# Antibody variants against a Campylobacter MCP-domain protein

The target is an MCP-domain signal transduction protein from Campylobacter.

Target sequence, possibly a single domain: MEAIEKIKKIDEAIDNVLSNLGNGIEIKEYYIDNIRIVKRSPLELIQELRRIKKLIISDMQKQKKSFKFIFGDSF

Starting antibody Fv: VH: QVQLVQSGAEVKKPGASVKVSCKASGYNFIAYYINWMRQAPGQGLEWMGWIHPFYGTTTYADKFQGRVTFTLDTSISTAYMELSRLRSDDTAVYYCARALFFFITILAYWGQGTLVTVSS VL: DVVMTQSPLSLPVTLGQPASISCRSSQSLEDDDGNYSVHWYLQKPGQSPQLLIYLGSFRDSGVPDRFSGSGSGTDFTLKISRVEAEDVGVYYCMQSTKLPPTFGQGTKLEIK

Co-folded model of the target and the binder:
Amino acid sequence: MEAIEKIKKIDEAIDNVLSNLGNGIEIKEYYIDNIRIVKRSPLELIQELRRIKKLIISDMQKQKKSFKFIFGDSF
Amino acid sequence: QVQLVQSGAEVKKPGASVKVSCKASGYNFIAYYINWMRQAPGQGLEWMGWIHPFYGTTTYADKFQGRVTFTLDTSISTAYMELSRLRSDDTAVYYCARALFFFITILAYWGQGTLVTVSS
Amino acid sequence: DVVMTQSPLSLPVTLGQPASISCRSSQSLEDDDGNYSVHWYLQKPGQSPQLLIYLGSFRDSGVPDRFSGSGSGTDFTLKISRVEAEDVGVYYCMQSTKLPPTFGQGTKLEIK
Repeated sequence: MEAIEKIKKIDEAIDNVLSNLGNGIEIKEYYIDNIRIVKRSPLELIQELRRIKKLIISDMQKQKKSFKFIFGDSF
Repeated sequence: QVQLVQSGAEVKKPGASVKVSCKASGYNFIAYYINWMRQAPGQGLEWMGWIHPFYGTTTYADKFQGRVTFTLDTSISTAYMELSRLRSDDTAVYYCARALFFFITILAYWGQGTLVTVSS
Repeated sequence: DVVMTQSPLSLPVTLGQPASISCRSSQSLEDDDGNYSVHWYLQKPGQSPQLLIYLGSFRDSGVPDRFSGSGSGTDFTLKISRVEAEDVGVYYCMQSTKLPPTFGQGTKLEIK
């Protein structure tokens, strides 16, 4: 659920970048989980957001494959 | 609520062309690929290609390259698929669809389908 | 192109009994990041396909938990723990790891 919500927020960010770019406004920066992502262009920002999404999906699929590890909640 | 509403059924003769429309609502039309599929009667699903409304980039499945064209009218949030030089084996229901997420083809939202019948 | 082969192609099931549908790909569907994009659709009679399972095992919103997906590599499975009358239709697997996206040939589920 948290991972799906992160994916949805990333898609909202991409949507926002594209909408503003269509109006001549360049968004080159995004915040997620208190991490600022800054790029030289809106398209480079979208590429980075796409890469982050792929990593989130990888984590989701790895967690589904293995139920042996219960370490993330210990901290 | 994401909706894709397609144009009505068509009857065509061999050698003609058909243009199917797909009107989108309930989301930012320019942000998502529109995918096109078809399904011959009693048969499975076949991906024909996609178009991105913002970038205008298209990909056509090899089978349809040279006969299919995807276009857009962003002012009315509408995508079009045109298939030329129709043959009887092009008789099928044609679907447009949008993915659940950007850049991953998980076809979550489908149009109602458009029956195209090609007969002499 | 990746060929997706489903079995069985016809699946008569008694109401309330489990059902299982297999989908096998001609190539591994794991990408360089370890992700795989395999999805399952149901096409009820006279309707458009509807998404059931995405990314191997995640249910779409509103899909009952009697549906589950599993698999890796080249072998993927959709399971229905207890078949209900509303489950009748044709089930398709689809891969979108590799371009072009490709569908299996379909499994027709019927109540016997």

All structures and binding outcomes here are computed predictions, and none comes from a measurement.

## CDR-H2 and CDR-H3

The first variant, H:Y55F, removes the hydroxyl from a CDR-H2 tyrosine that rests against the target's L43. (H: and L: mark the heavy and light chains, target residues have no prefix, and numbering is sequential along each chain.) Might this variant be expected to bind more poorly? No; it is predicted to bind better.

The phenylalanine keeps L43 and also reaches L18, and a plain hydrocarbon ring probably suits these two leucines better than one with a polar tip. This variant becomes the parent sequence, the best design so far, on which new mutations are made and against which they are judged.

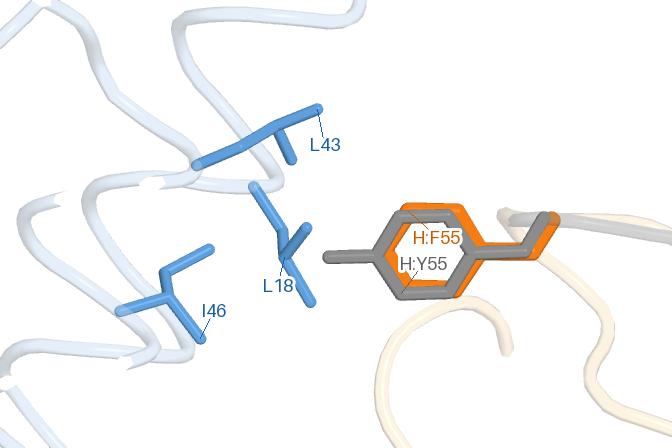
H:Y55F, with the old side chain in gray, the new one in orange, and target residues L18, L43 and I46 in blue. Here and below, any dashes link polar atoms that lie close in one sampled model; the discussion ignores those that don't recur across predictions.

In CDR-H3, H:F101 lies against I4 and I7. Weaker or stronger: the binder with H:F101H? Much weaker, in the prediction. The variant has no reliable placement on the target, so its contacts cannot be read. Histidine is smaller and more polar, and likely a poor partner for two isoleucines.

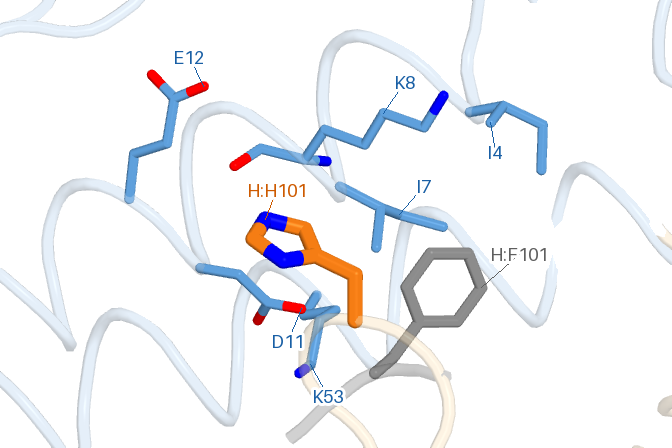
H:F101H overlaid on the parent's pose, with target residues including I4, I7, K8 and D11.

## CDR-L2

L:F58 leans on M60, and L:F58K trades its ring for a flexible, charged chain. Which direction does predicted binding move? Sharply downward. No dependable bound arrangement emerges. Aromatic rings pair well with methionine, and losing that pairing may be the cost.

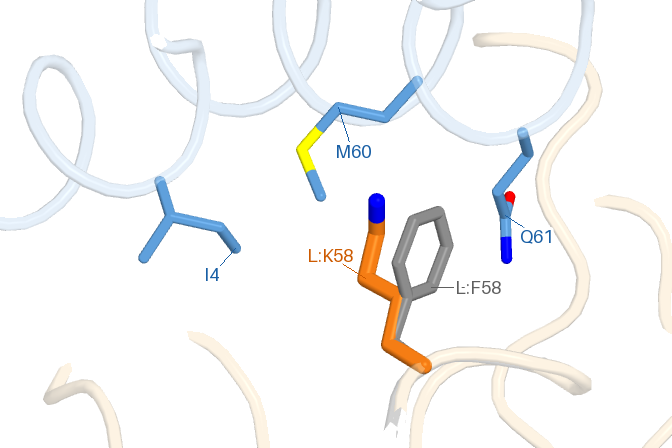
L:F58K superimposed on the parent's pose, beside target residues I4, M60 and Q61.

Nearby, L:L55 touches I57 and hydrogen bonds to Q61 through its backbone. Might the L:L55H variant be expected to bind more poorly? Yes, far poorer binding is expected. How it would sit on the target is uncertain, but a flat, polar ring plausibly fits I57 less well than a branched hydrocarbon does.

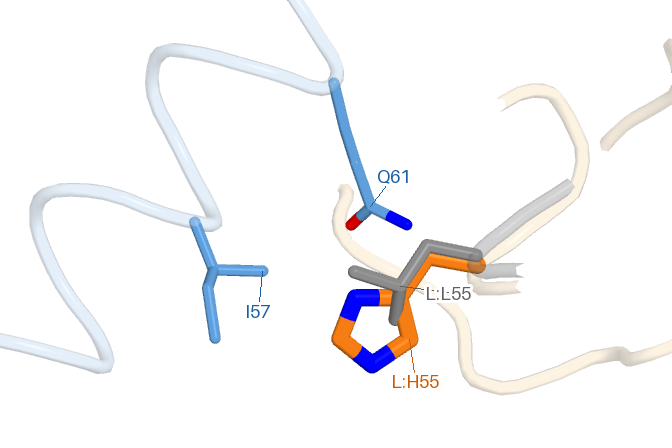
L:L55H overlaid on the parent's pose, with target residues I57 and Q61.

L:L55E puts a negative charge in place of that same leucine beside I57 and Q61. Is the binder weaker or stronger? It is computed to be much weaker, again without a trustworthy pose. Burying a carboxylate against isoleucine would strip away its water with little in return. The parent sequence keeps its leucine.

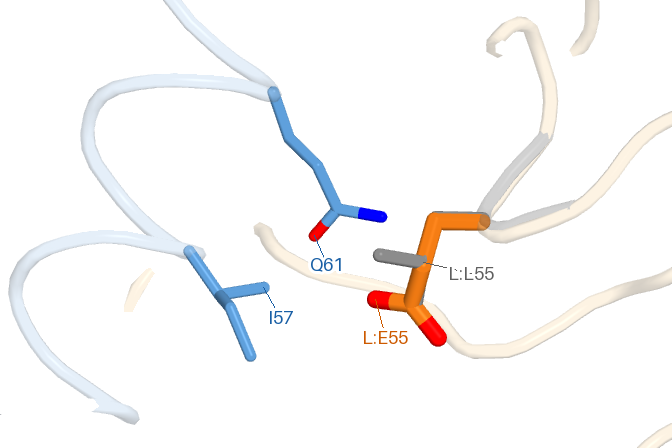
L:L55E placed on the parent's pose, next to target residues I57 and Q61.

## CDR-H3 and CDR-L1

H:F101W enlarges the ring that meets I4 and I7. Which way does modelled binding move? Steeply downward. The complex is too uncertain to give contacts. Since tryptophan offers plenty of nonpolar surface, the result suggests that size and shape matter here too.

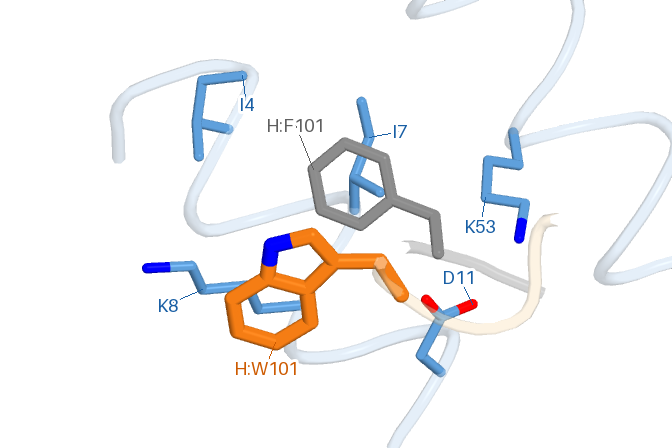
H:F101W superimposed on the parent's pose, among target residues I4, I7, K8, D11 and K53.

L:S37, in CDR-L1, makes no consistent contact with the target. Might the bulkier L:S37Y be expected to bind more poorly? No; better binding is predicted.

The tyrosine reaches I57, and across the interface H:F103 picks up a contact with I14. The larger side chain probably fills a gap that serine cannot span. L:S37Y joins H:Y55F in the parent sequence.

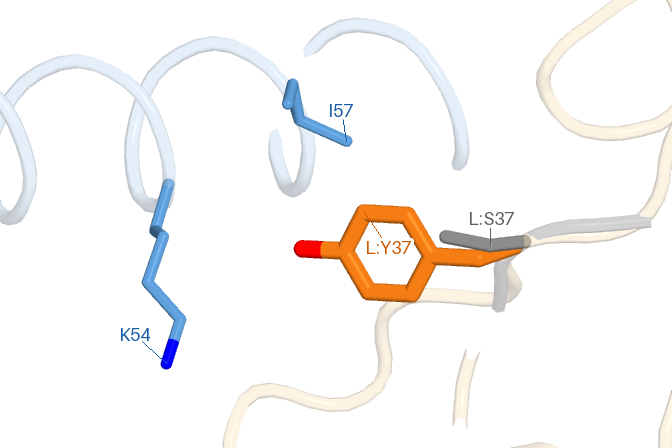
L:S37Y with target residues K54 and I57.

In CDR-H3, H:F102 sits against D11, I14 and D15, while its backbone hydrogen bonds to D11 and K53. Weaker or stronger: the binder with H:F102Q? Much stronger, by prediction.

Glutamine retains those backbone bonds and the packing against D11 and I14, and adds hydrogen bonds to D15 and the backbone of D11. An amide likely suits this acidic patch because it can donate hydrogen bonds, which a phenyl ring cannot. Other contacts adjust as well: H:I30 meets L18 and H:A31 meets D15, while H:N28 loses its hydrogen bond to D15 and L:Y37 eases away from I57. H:F102Q is carried into the parent sequence.

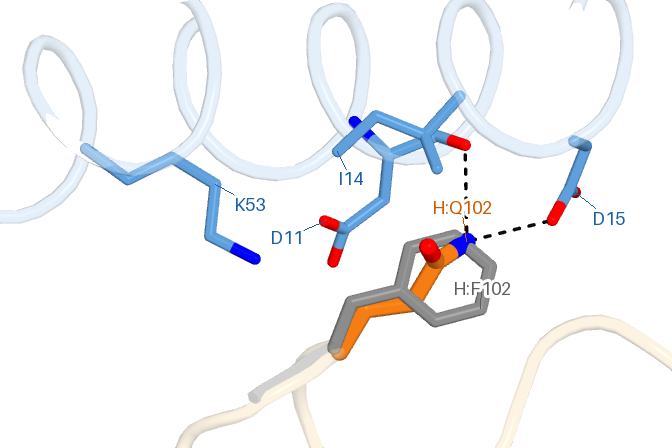
H:F102Q with target residues D11, I14, D15 and K53.

## The light-chain loops and framework

L:L55K brings a positive charge to the CDR-L2 position where leucine contacts I57 and makes a backbone bond to Q61. Which direction does binding move? Far downward, according to the prediction.

The lysine only grazes I57 and Q61, and the whole pose shifts: H:F55 loses L18 and L43, and H:F101 loses I4. With histidine and both charges disfavored, this position appears to need a nonpolar side chain.

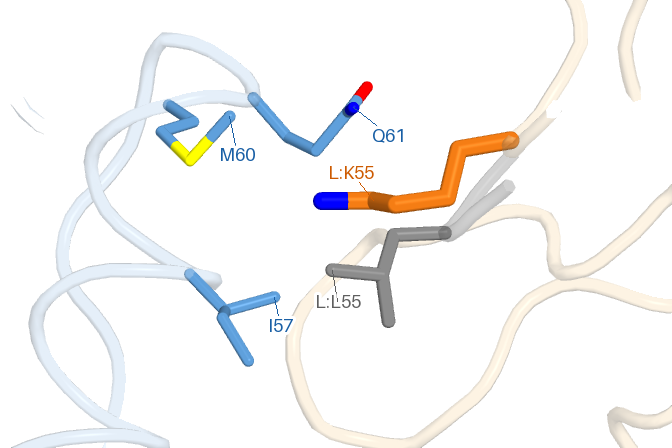
L:L55K beside target residues I57, M60 and Q61.

L:K98, in CDR-L3, has no lasting contact with the target. Might reversing its charge with L:K98E be expected to weaken binding? No; predicted binding is similar. The glutamate finds no regular partner either, so the charge is probably too remote to matter. The parent sequence stays as it is.

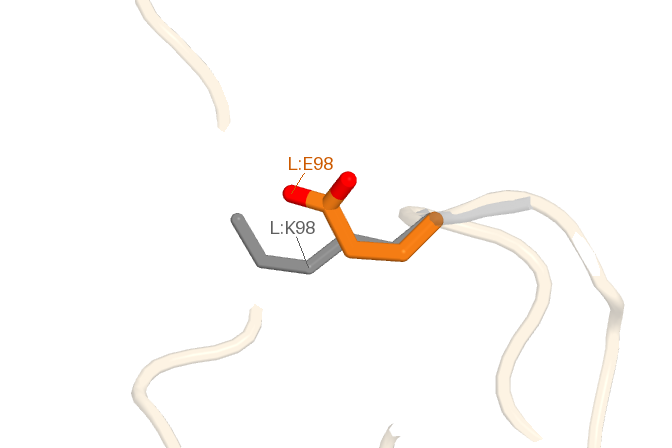
L:K98E, with no target residue near enough to draw.

The framework residue L:Y54 rests on I4. Weaker or stronger: the binder with L:Y54L? Neither, as modelled. Leucine gives up I4 and H:F103 loses I14, but H:F101 gains K8 and L:Y37 regains I57. These changes may roughly cancel, and the mutation is not kept.

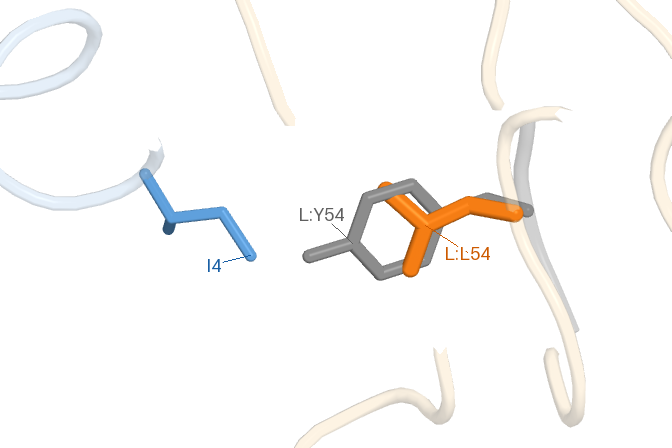
L:Y54L with target residue I4.

L:G56V adds a branched side chain to a CDR-L2 glycine that does not reliably touch the target. Where does predicted binding move? Nowhere; it stays about flat. Valine just brushes Q61, while L:Y36 stops packing against Q61 and H:A31 loses D15. The extra bulk seems to add little useful surface, and glycine stays.

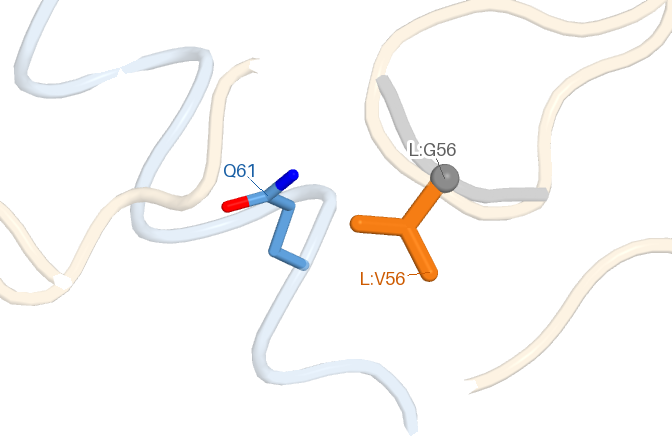
L:G56V with target residue Q61.

In the current parent sequence, L:Y37 of CDR-L1 makes only glancing contact with K54 and I57. Might L:Y37F be expected to bind more poorly? No; similar binding is expected. Phenylalanine settles against I57, while H:A31 loses D15. This suggests that the earlier gain over serine owes more to the ring than to the hydroxyl. Tyrosine is retained.

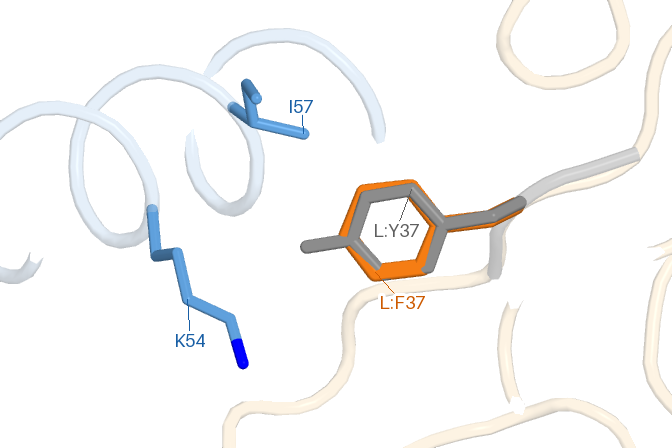
L:Y37F beside target residues K54 and I57.

## CDR-H1 and CDR-H3

H:I30, in CDR-H1, lies against L18. Is the binder weaker or stronger with H:I30R? Neither, in the prediction. Arginine skims L18 and G22, H:N28 loses its hydrogen bond to S19, and H:A31 loses D15. The contacts do not explain why these losses are tolerated. The parent sequence keeps isoleucine.

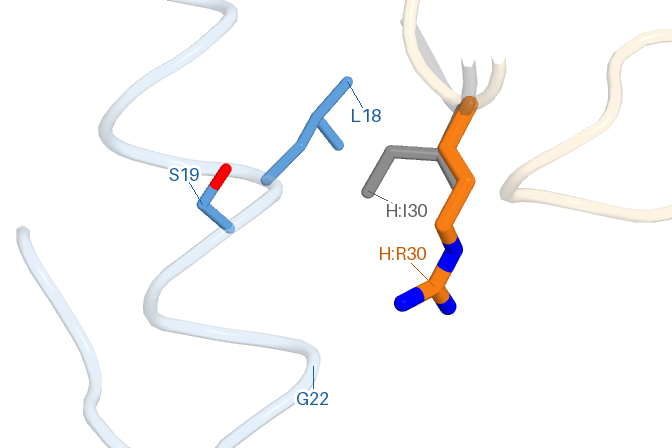
H:I30R with target residues L18, S19 and G22.

Next door, H:A31 touches D15. Which direction does computed binding move with H:A31T? It stays roughly level. Threonine hydrogen bonds to D15 and nestles against both D15 and L18, but H:I30 and H:F55 each lose L18. The new contacts may simply replace old ones, and the mutation is not carried forward.

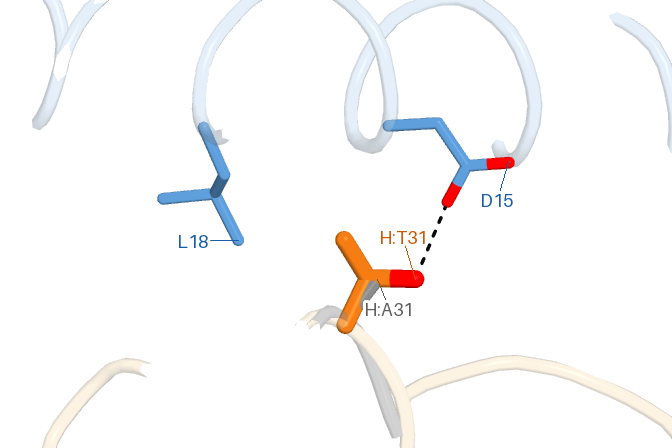
H:A31T with target residues D15 and L18.

Back in CDR-H3, H:F101Y adds a hydroxyl to the ring lying against I4 and I7. Might this variant be expected to bind more poorly? Yes, much poorer binding is predicted.

The tyrosine holds on to I7, but both it and L:Y54 lose I4. Taken with histidine and tryptophan, this points to a snug, nonpolar site with little tolerance for added polarity or bulk.

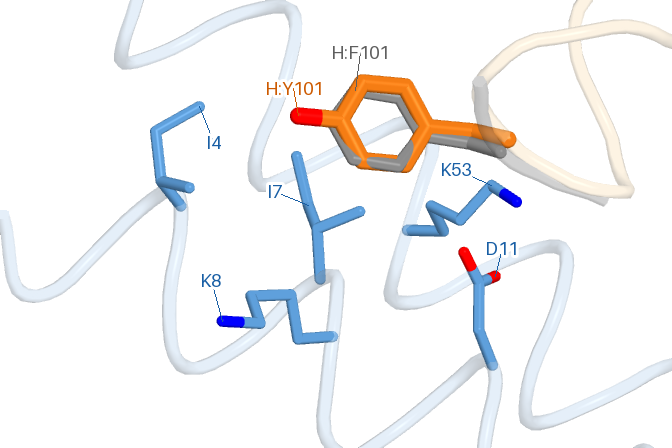
H:F101Y among target residues I4, I7, K8, D11 and K53.

H:A31S adds a hydroxyl to the CDR-H1 alanine that touches D15. Weaker or stronger? Neither; expected binding is about the same. Like threonine, serine hydrogen bonds to D15, a bond that perhaps only repays those both groups give up with water. Alanine stays.

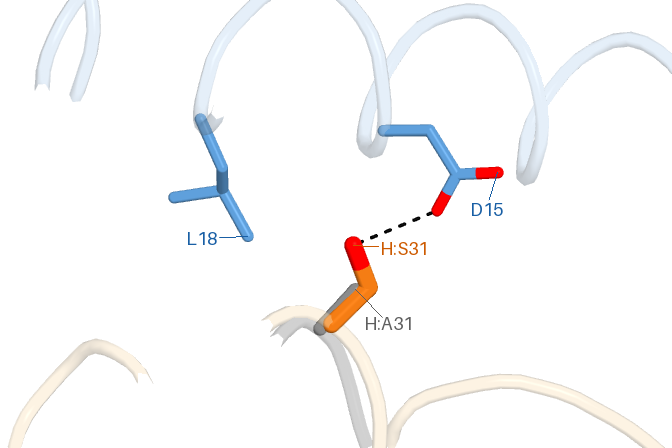
H:A31S beside target residues D15 and L18.

## The whole interface

The best design of the series combines H:Y55F, H:F102Q and L:S37Y. It is predicted to bind far better than the starting antibody, and its interface is modelled with confidence.

Its sequence: VH: QVQLVQSGAEVKKPGASVKVSCKASGYNFIAYYINWMRQAPGQGLEWMGWIHPFFGTTTYADKFQGRVTFTLDTSISTAYMELSRLRSDDTAVYYCARALFQFITILAYWGQGTLVTVSS VL: DVVMTQSPLSLPVTLGQPASISCRSSQSLEDDDGNYYVHWYLQKPGQSPQLLIYLGSFRDSGVPDRFSGSGSGTDFTLKISRVEAEDVGVYYCMQSTKLPPTFGQGTKLEIK

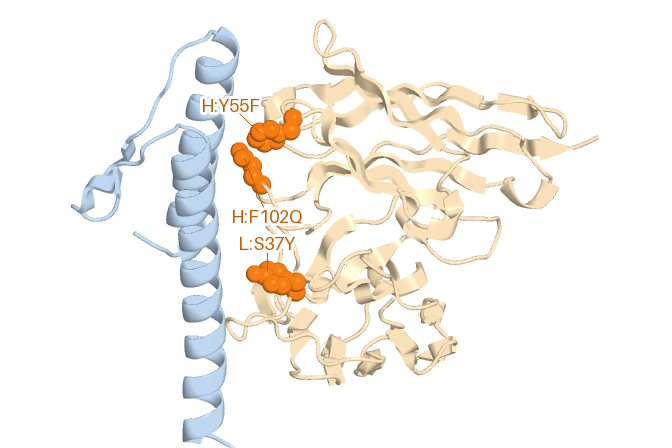
The final complex, with the target in pale blue, the binder in pale orange, and the side chains changed by H:Y55F, H:F102Q and L:S37Y as orange spheres.

The predictions favor well-fitted nonpolar side chains against the hydrophobic patches of this target's helices. The most sensitive positions tested are H:F101 against I4 and I7, L:L55 against I57, and L:F58 against M60 and K64. Phenylalanine is preferred to tyrosine at H:55, beside L18 and L43, and either ring serves at L:37, near I57.

At the acidic patch of D11 and D15, the predictions instead favor a hydrogen-bond donor, supplied by H:Q102. An extra hydrogen bond is no guarantee, though, as serine and threonine at H:31 show.

Other parts of the modelled interface go unvaried, so their preferences are untested. H:F54 covers L18 and L21, and H:F103 meets I14, I46 and R50. In CDR-L1, L:E30 and L:D33 form salt bridges with K65 and K54 respectively, while L:N35 and L:Y36 hydrogen bond along the stretch from K54 to Q61.

The substitutions tried at H:30, L:54, L:56 and L:98 make little predicted difference. What the predictions say to avoid is a charged or polar side chain at L:55, lysine at L:58, and a larger or more polar ring at H:101, even one that differs from phenylalanine by a single hydroxyl.